Designing a minibinder against a tetratricopeptide repeat protein

A helical surface that mixes greasy and charged side chains poses a chemical problem: a binder must cover the nonpolar groups without stripping water from charges it cannot pair. The target here, a tetratricopeptide repeat protein from Planctomycetota, presents such a surface to an 85-residue minibinder. Every structure and effect described is a prediction, and none rests on a binding measurement.

Target sequence: MPGASEARMTDTSKEHYLRGLALFGEQKHVEAIEEYRKALELEPDDADVLLALATAQMNAGLLDDAVTSGKRVVELDGDDPFGHTSLSMIYMRKGMIEEAEKEQATARMLSWKRELAQNPDAPPPSGAIDVVQ

Starting binder: QKKKKKKLKLKLKLKKLLKKLLKILKKMQKADDDGVEALFSFFFPNSPPGFGVPSSDIHRRAERYMRPIREFIREVEEAEKEEEQ

Predicted starting complex, target first:
Amino acid sequence: MPGASEARMTDTSKEHYLRGLALFGEQKHVEAIEEYRKALELEPDDADVLLALATAQMNAGLLDDAVTSGKRVVELDGDDPFGHTSLSMIYMRKGMIEEAEKEQATARMLSWKRELAQNPDAPPPSGAIDVVQ
Amino acid sequence: QKKKKKKLKLKLKLKKLLKKLLKILKKMQKADDDGVEALFSFFFPNSPPGFGVPSSDIHRRAERYMRPIREFIREVEEAEKEEEQ
Repeated sequence: MPGASEARMTDTSKEHYLRGLALFGEQKHVEAIEEYRKALELEPDDADVLLALATAQMNAGLLDDAVTSGKRVVELDGDDPFGHTSLSMIYMRKGMIEEAEKEQATARMLSWKRELAQNPDAPPPSGAIDVVQ
Repeated sequence: QKKKKKKLKLKLKLKKLLKKLLKILKKMQKADDDGVEALFSFFFPNSPPGFGVPSSDIHRRAERYMRPIREFIREVEEAEKEEEQ
């Protein structure tokens, strides 16, 4: 396919992602979002980039966008607790407590299932989402 | 040669920024009994402490952030050594 130049014409998706991570670490969340979007133009279904995007959008106060990105992470990798944890935090920040509690319960159950695969005696999840703090 | 050196210079600049980020994350992993509160505050600033996130989840999230950074740093350092030859 001679049309592969778009995937190699600029910096790679990974390089855009890494620039976004550097900007995120400097708390430059809006600039990080811009780099993550460039990475997703090249690799639209990269769950790691989408998770980073959702987190940066939440920290920038772009909560509707963060919900959209977080839902996409869960769609791509619904068995990974990271997406559910992030979506729970976004819902909590929006004041959507019931949705946040549902996602947190899912994340805890998924984490427990992963721990069981390594330690059959792992206790079931306990504790509740602390919505008062 | 000129194109390769310019591209490497840009990657070295990014490497410097990413090394700073790794240092911060490694410091946070040592900040308390297992780094949970410090790492949580890094990813979710202004959220209540102990928002029900299992320790293993926050550490796996930190590792997912750090792994591609370490890989990139190694690649750039290998490219730097080859340029010196």

The binder's first helix lies against target Glu15, Leu18, Arg19, Leu21 and Ala22. Its second helix and the following loop place phenylalanines against target Phe24, Met58 and Met89, while its third helix runs from target Arg114 past Phe82 and Asp48 to Lys14. Each round makes substitutions in the best binder so far, called the template, and is judged against it.

1. Y65A with P68V leaves the ranking essentially unchanged. In the third helix, binder Ala65 all but gives up the tyrosine's contact with target Leu21, while Val68 settles against target Lys14, Tyr17 and Leu18, which the proline only grazes. Lost and added packing may cancel. The starting design remains the template.

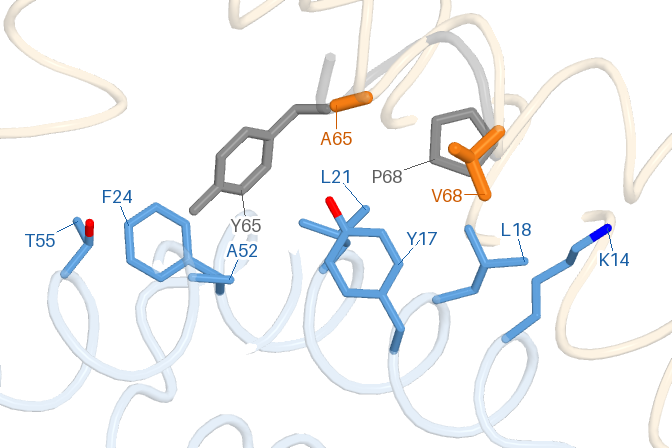
P68V and Y65A near target Lys14, Tyr17, Leu18 and Leu21, with old side chains gray, new ones orange and target residues blue. Only one of the repeated predictions is pictured each time, with dashes for its possible hydrogen bonds; the description keeps to bonds found in a majority of the models.

2. R64V with Y65N also ranks level with the template and is not kept. Binder Val64 cannot make the arginine's salt bridges to target Asp48 and Asp80, and Asn65 only brushes target Tyr17 and Leu21. Either those contacts contribute little, or new packing by binder Ile58 on target Phe82 and binder Pro68 on target Leu18 compensates.

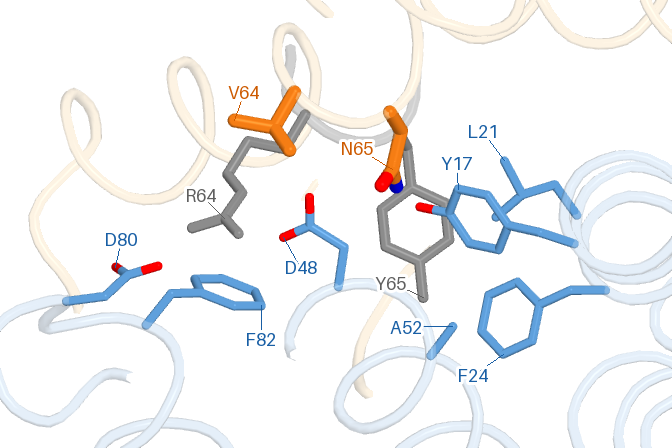
R64V and Y65N beside target Tyr17, Leu21, Asp48 and Asp80.

3. I24L with P68Y is predicted to stabilize the complex. Binder position 24, in the first helix, has no lasting target contact with either side chain. Tyr68, unlike the proline, rests against target Tyr17 and hydrogen-bonds to target Asp48. A ring tipped with a hydroxyl suits these aromatic and acidic neighbors and may explain the gain, though its effect is not isolated. Both substitutions enter the template.

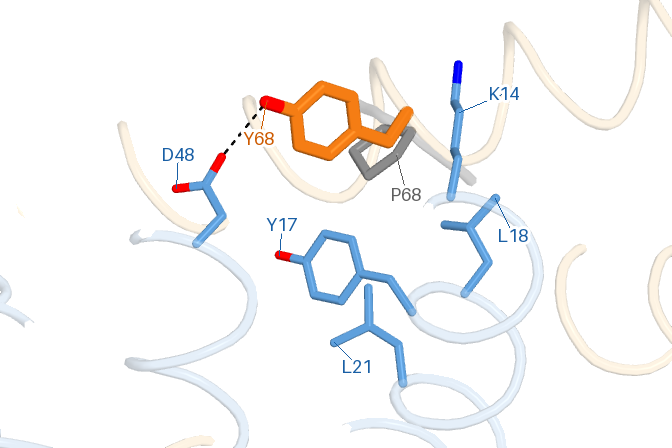
P68Y among target Lys14, Tyr17, Leu18, Leu21 and Asp48.

4. L18M with P48A gives a predicted loss and is discarded. In the first helix, binder Met18 keeps the leucine's contact with target Leu18 and also reaches target Ala22. Binder position 48, in the loop, stays clear of the target. The contacts do not explain the loss; ordering a flexible methionine or loosening the loop might carry a cost.

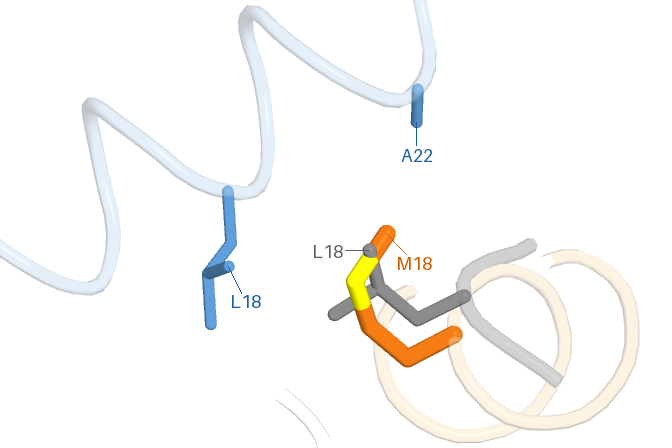
L18M beside target Leu18 and Ala22.

5. R64F with E71Y ranks far lower, and the template stands. The pair removes salt bridges from binder Arg64 to target Asp48 and from binder Glu71 to target Lys14. The variant has no reliable modelled pose, so its contacts are unknown. Aromatic rings may sit poorly beside these charges, since Val64 is tolerated in round 2.

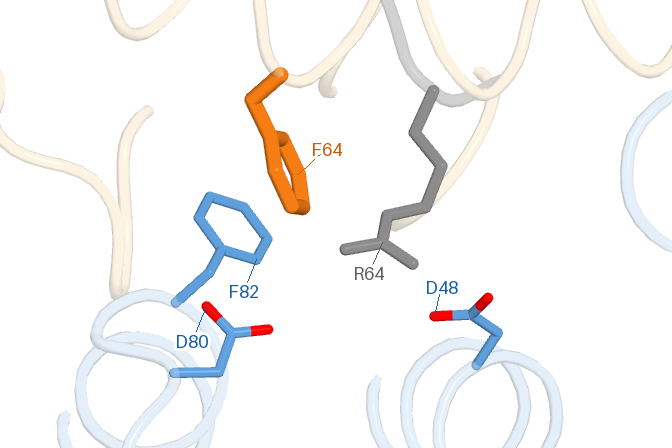
R64F near target Asp48, Asp80 and Phe82, with the variant laid onto the template's pose.

6. L18M with D57Q is predicted to bind worse and is set aside. Binder Met18 again reaches target Ala22. In the third helix, Gln57 retains the aspartate's contacts with target Pro81 and Ser111, adding packing on target Phe82 and a hydrogen bond to target Thr85. However, binder Phe42 leaves target Phe24 and Gly25. Methionine is common to this loss and that of round 4, which makes it a suspect.

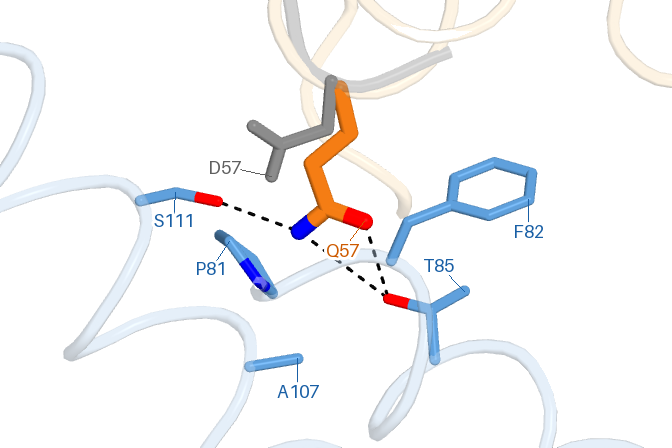
D57Q with target Pro81, Phe82, Thr85 and Ser111.

7. P45K with R61Q brings a predicted gain. In the loop, binder Lys45 preserves the proline's packing on target Asn59 and backbone hydrogen bond to target Arg93, and adds a backbone bond to that asparagine. Unlike proline, lysine has a backbone NH to donate. In the third helix, Gln61 stays on target Phe82 but gives up the arginine's contact with target Leu51 and salt bridges to target Asp48 and Asp80. Better backbone pairing or less charge beside a nonpolar ring could be responsible. Both substitutions are carried forward.

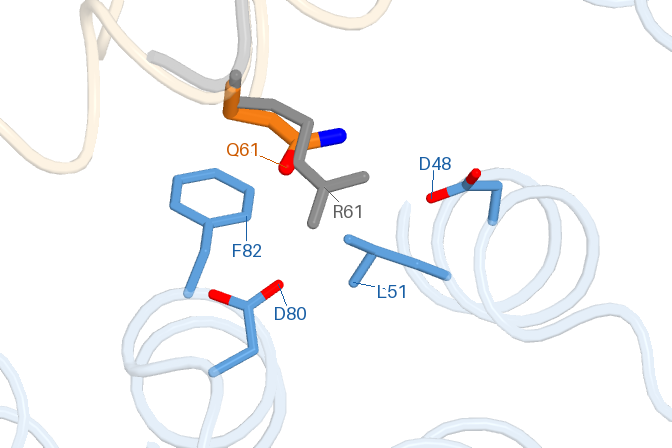
R61Q near target Asp48, Leu51, Asp80 and Phe82.

8. L21Y with F44Y is predicted to destabilize the complex greatly and is dropped. In the first helix, binder Tyr21 still meets target Leu21 and extends to target Gly25. In the loop, Tyr44 occupies the phenylalanine's pocket of target Met58, Phe82, Thr85, Ser86 and Met89, adding a hydrogen bond to the serine. The contacts alone suggest no loss, but taking either hydroxyl out of water may cost more than it returns.

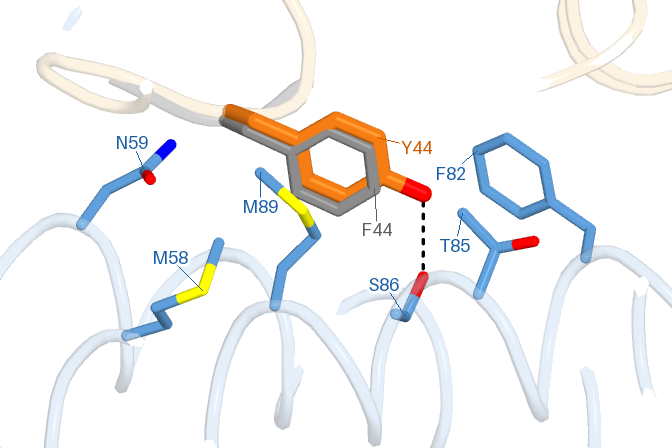
F44Y among target Met58, Phe82, Thr85, Ser86 and Met89.

9. L21K with F72L produces a large predicted loss, with no dependable pose, and is not adopted. In the template, binder Leu21 covers target Leu21, and binder Phe72, in the third helix, covers target Glu15 and Leu18. Putting a charge at one nonpolar contact while shrinking another plausibly weakens the hold on this target helix.

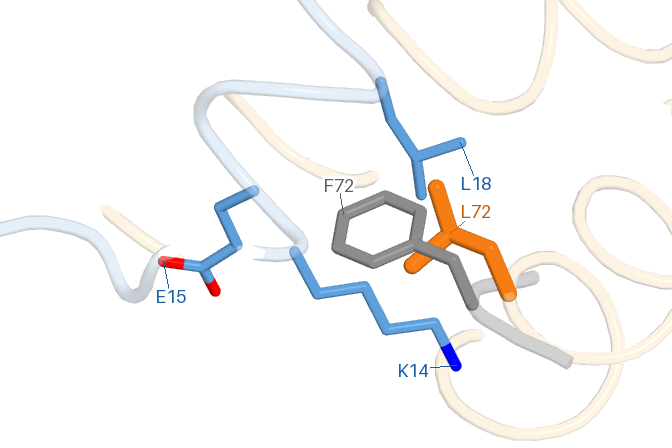
F72L near target Lys14, Glu15 and Leu18.

10. R60E with F72V likewise ranks far below the template, which is retained. Binder Arg60, in the third helix, lies near target Arg114, so glutamate should in principle relieve repulsion, but no trustworthy pose emerges to show it. Valine is much smaller than binder Phe72 and less suited to a helix. Together with round 9, this suggests that the ring matters, although neither round isolates it.

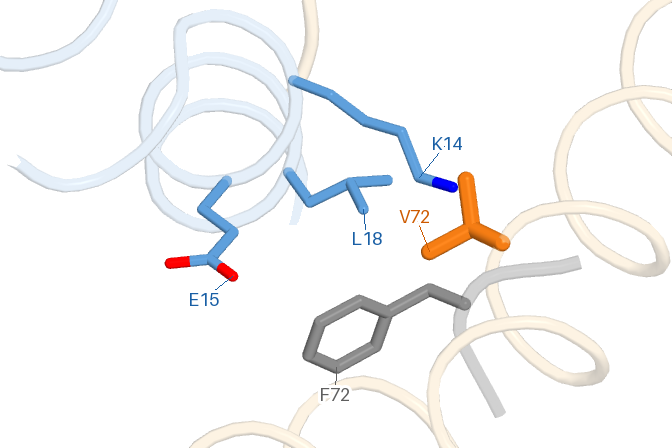
F72V near target Lys14, Glu15 and Leu18, with the variant laid onto the template's pose.

11. K3R with F44W makes no appreciable difference to the ranking, so the template stays. Near the binder's amino terminus, Lys3 only skims target Glu6 and Ala7, and Arg3 makes no persistent contact. Binder Trp44 packs against the same pocket residues as phenylalanine, so the site appears to accept a larger, mostly nonpolar ring.

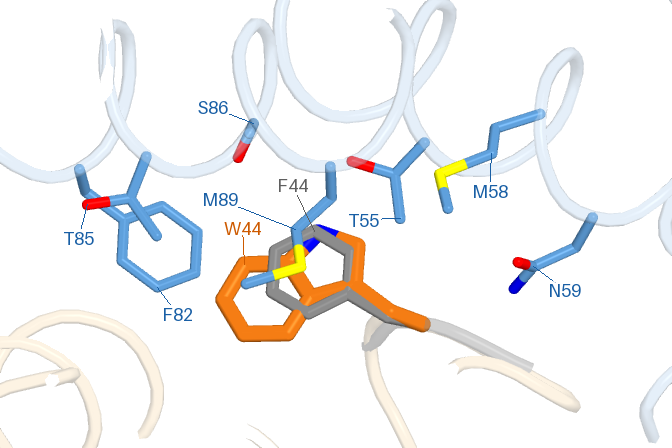
F44W among target Met58, Phe82, Thr85, Ser86 and Met89.

12. K45R with E71L is predicted to bind about as well as the template and is not taken up. Binder Arg45 reproduces the lysine's packing on target Asn59 and backbone bonds to target Asn59 and Arg93, as expected of largely main-chain interactions. Binder Leu71 loses the salt bridge to target Lys14, which therefore seems dispensable.

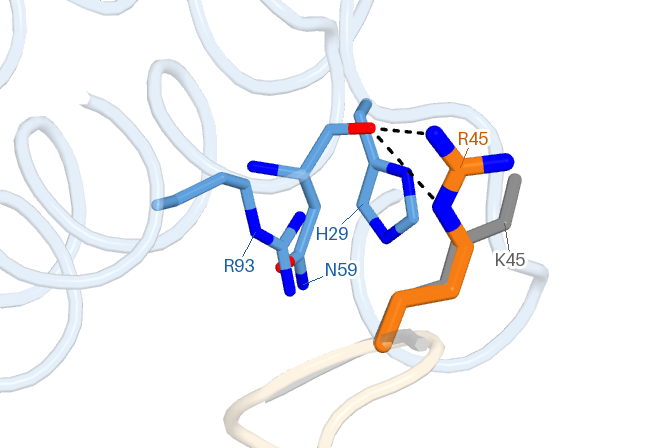
K45R beside target His29, Asn59 and Arg93.

13. R64N with E75W ranks much lower and is discarded. The substitutions remove third-helix salt bridges from binder Arg64 to target Asp48 and from binder Glu75 to target Lys14, and the variant cannot be placed with confidence. As in round 5, both charged sites are disturbed at once. That may be costlier than disturbing either alone, although the bulky new ring could also be responsible.

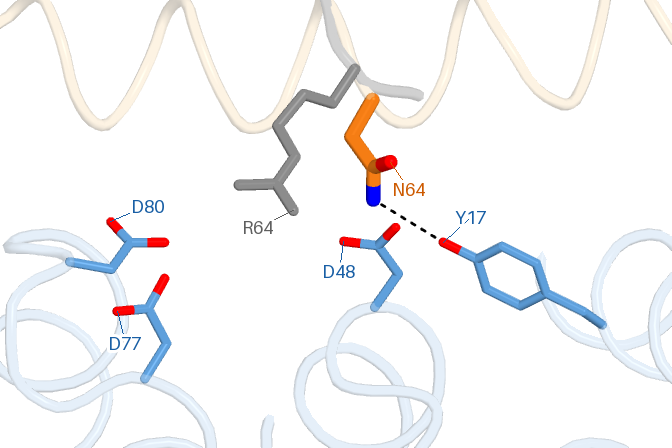
R64N near target Tyr17, Asp48, Asp77 and Asp80.

14. K11A with A31G is neutral in the prediction and leaves the template in place. Binder Ala11 loses the salt bridge to target Glu15, and loop position 31 stays off the target. The first helix rearranges its contacts: binder Lys7 takes over the bridge and binder Leu10 meets target Leu18 and Arg19, while binder Leu18 and Leu21 lose packing. This exchange may mask the missing lysine.

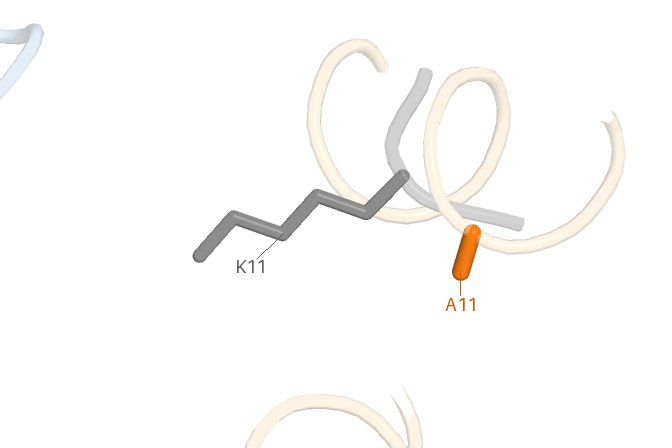
K11A with the old binder laid onto the new pose, and no target residue near enough to draw.

15. K3R with Y68V ranks about the same and is not kept. Binder Arg3 again stays off the target. Val68 packs on target Tyr17 and Leu18 but lacks the tyrosine's hydrogen bond to target Asp48, and binder Arg64 loses its bridge to that aspartate. Nonpolar packing seems sufficient here, which cautions against crediting the round 3 gain to the hydroxyl.

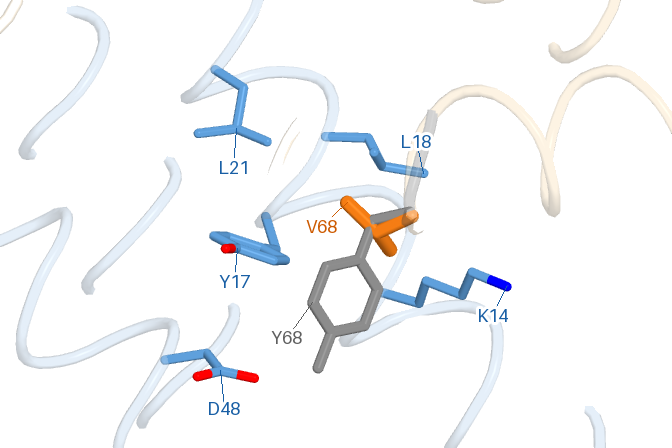
Y68V among target Lys14, Tyr17, Leu18, Leu21 and Asp48.

16. K20E with F42E is predicted to bind far worse and is dropped. Binder Lys20, in the first helix, has only a glancing contact with target Glu26, and Glu20 has none that persists. In the second helix, Glu42 abandons the phenylalanine's seat on target Phe24 and Gly25, merely brushing target Gln27. Neighboring rings shift, and binder Phe43 loses its backbone bond to target Asn59. A carboxylate's poor match to this nonpolar patch is the likelier cause.

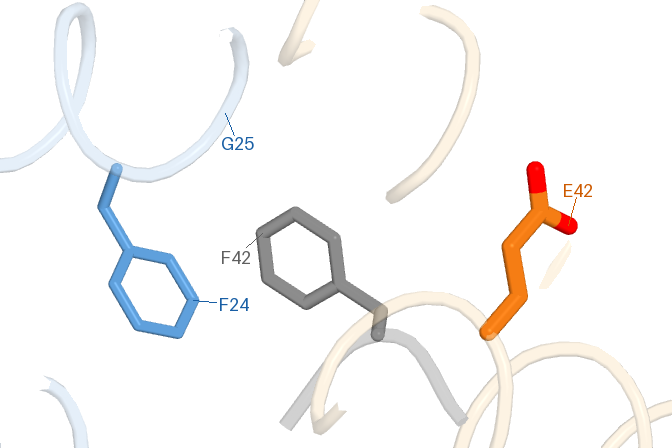
F42E beside target Phe24 and Gly25.

17. F44V with I69M gives a large predicted loss, and the template is unchanged. Binder Val44 makes no stable contact with the pocket that phenylalanine fills, and binder Ser47 loses its hydrogen bond to target Arg93. In the third helix, Met69, like the isoleucine, hardly meets the target. Valine is probably too short to anchor the loop.

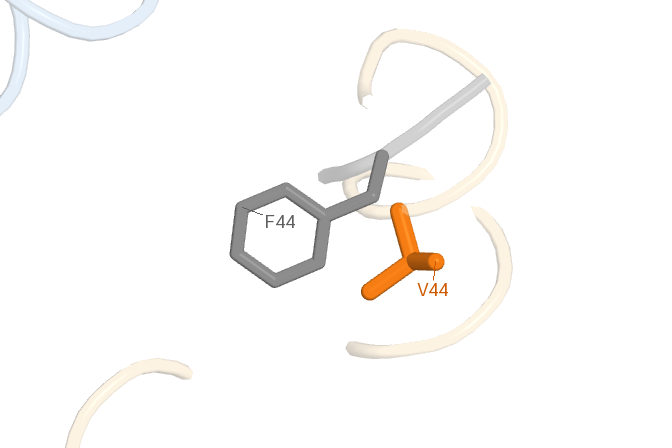
F44V with the old binder laid onto the new pose, and no target residue near enough to draw.

18. K7H with L18A is predicted to destabilize the complex and is not retained. In the first helix, binder His7 hydrogen-bonds to target Glu15 and the backbone of target Thr10, both only grazed by the lysine. Binder Ala18 keeps contact with target Leu18 but not Ala22, while binder Leu14 slips off target Leu18 and binder Lys11 loses its salt bridge. The new polar bonds apparently fail to repay these losses.

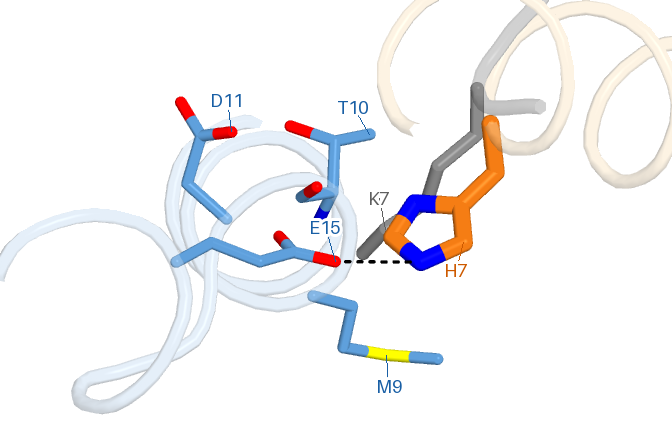
K7H near target Met9, Thr10, Asp11 and Glu15.

The best design is the template from round 7. It carries I24L, P45K, R61Q and P68Y, ranks higher than the start, and has a confidently predicted interface.

Final binder: QKKKKKKLKLKLKLKKLLKKLLKLLKKMQKADDDGVEALFSFFFKNSPPGFGVPSSDIHRQAERYMRYIREFIREVEEAEKEEEQ

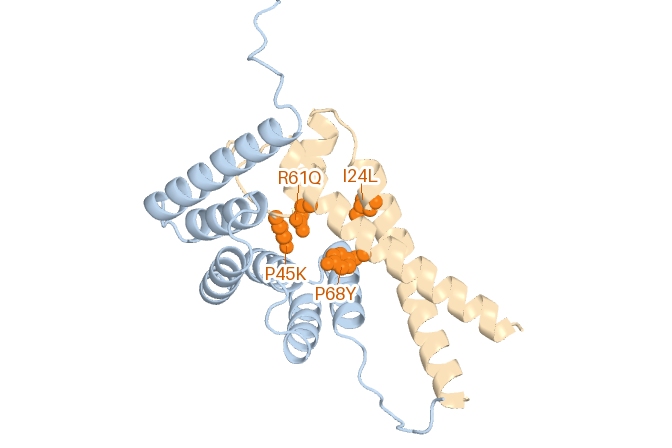
The final complex, with the target pale blue, the binder pale orange and side chains that differ from the start as orange spheres.

The predictions favor a binder that covers this target's nonpolar patches with well-fitted side chains, though paired substitutions make each assignment an inference. Binder position 44 calls for phenylalanine or tryptophan in the pocket around target Met58, Phe82 and Met89. Phenylalanine is also favored at binder 42, against target Phe24, and at binder 72, against target Leu18. Leucines at binder 18 and 21 suit the target's Leu18 and Leu21, and binder 68 accepts tyrosine or valine against target Tyr17. Lysine or arginine at binder 45 supports backbone bonds to target Asn59 and Arg93, in company with glutamine at binder 61 on target Phe82.

Individual salt bridges often appear expendable, but designs rank far lower when those from the third helix to target Asp48 and Lys14 are disrupted together. The predictions also argue against shrinking the aromatic anchors, swapping binder Leu18 for methionine or alanine, and putting charges or hydroxyls at binder 21, 42 or 44, even where doing so adds a contact.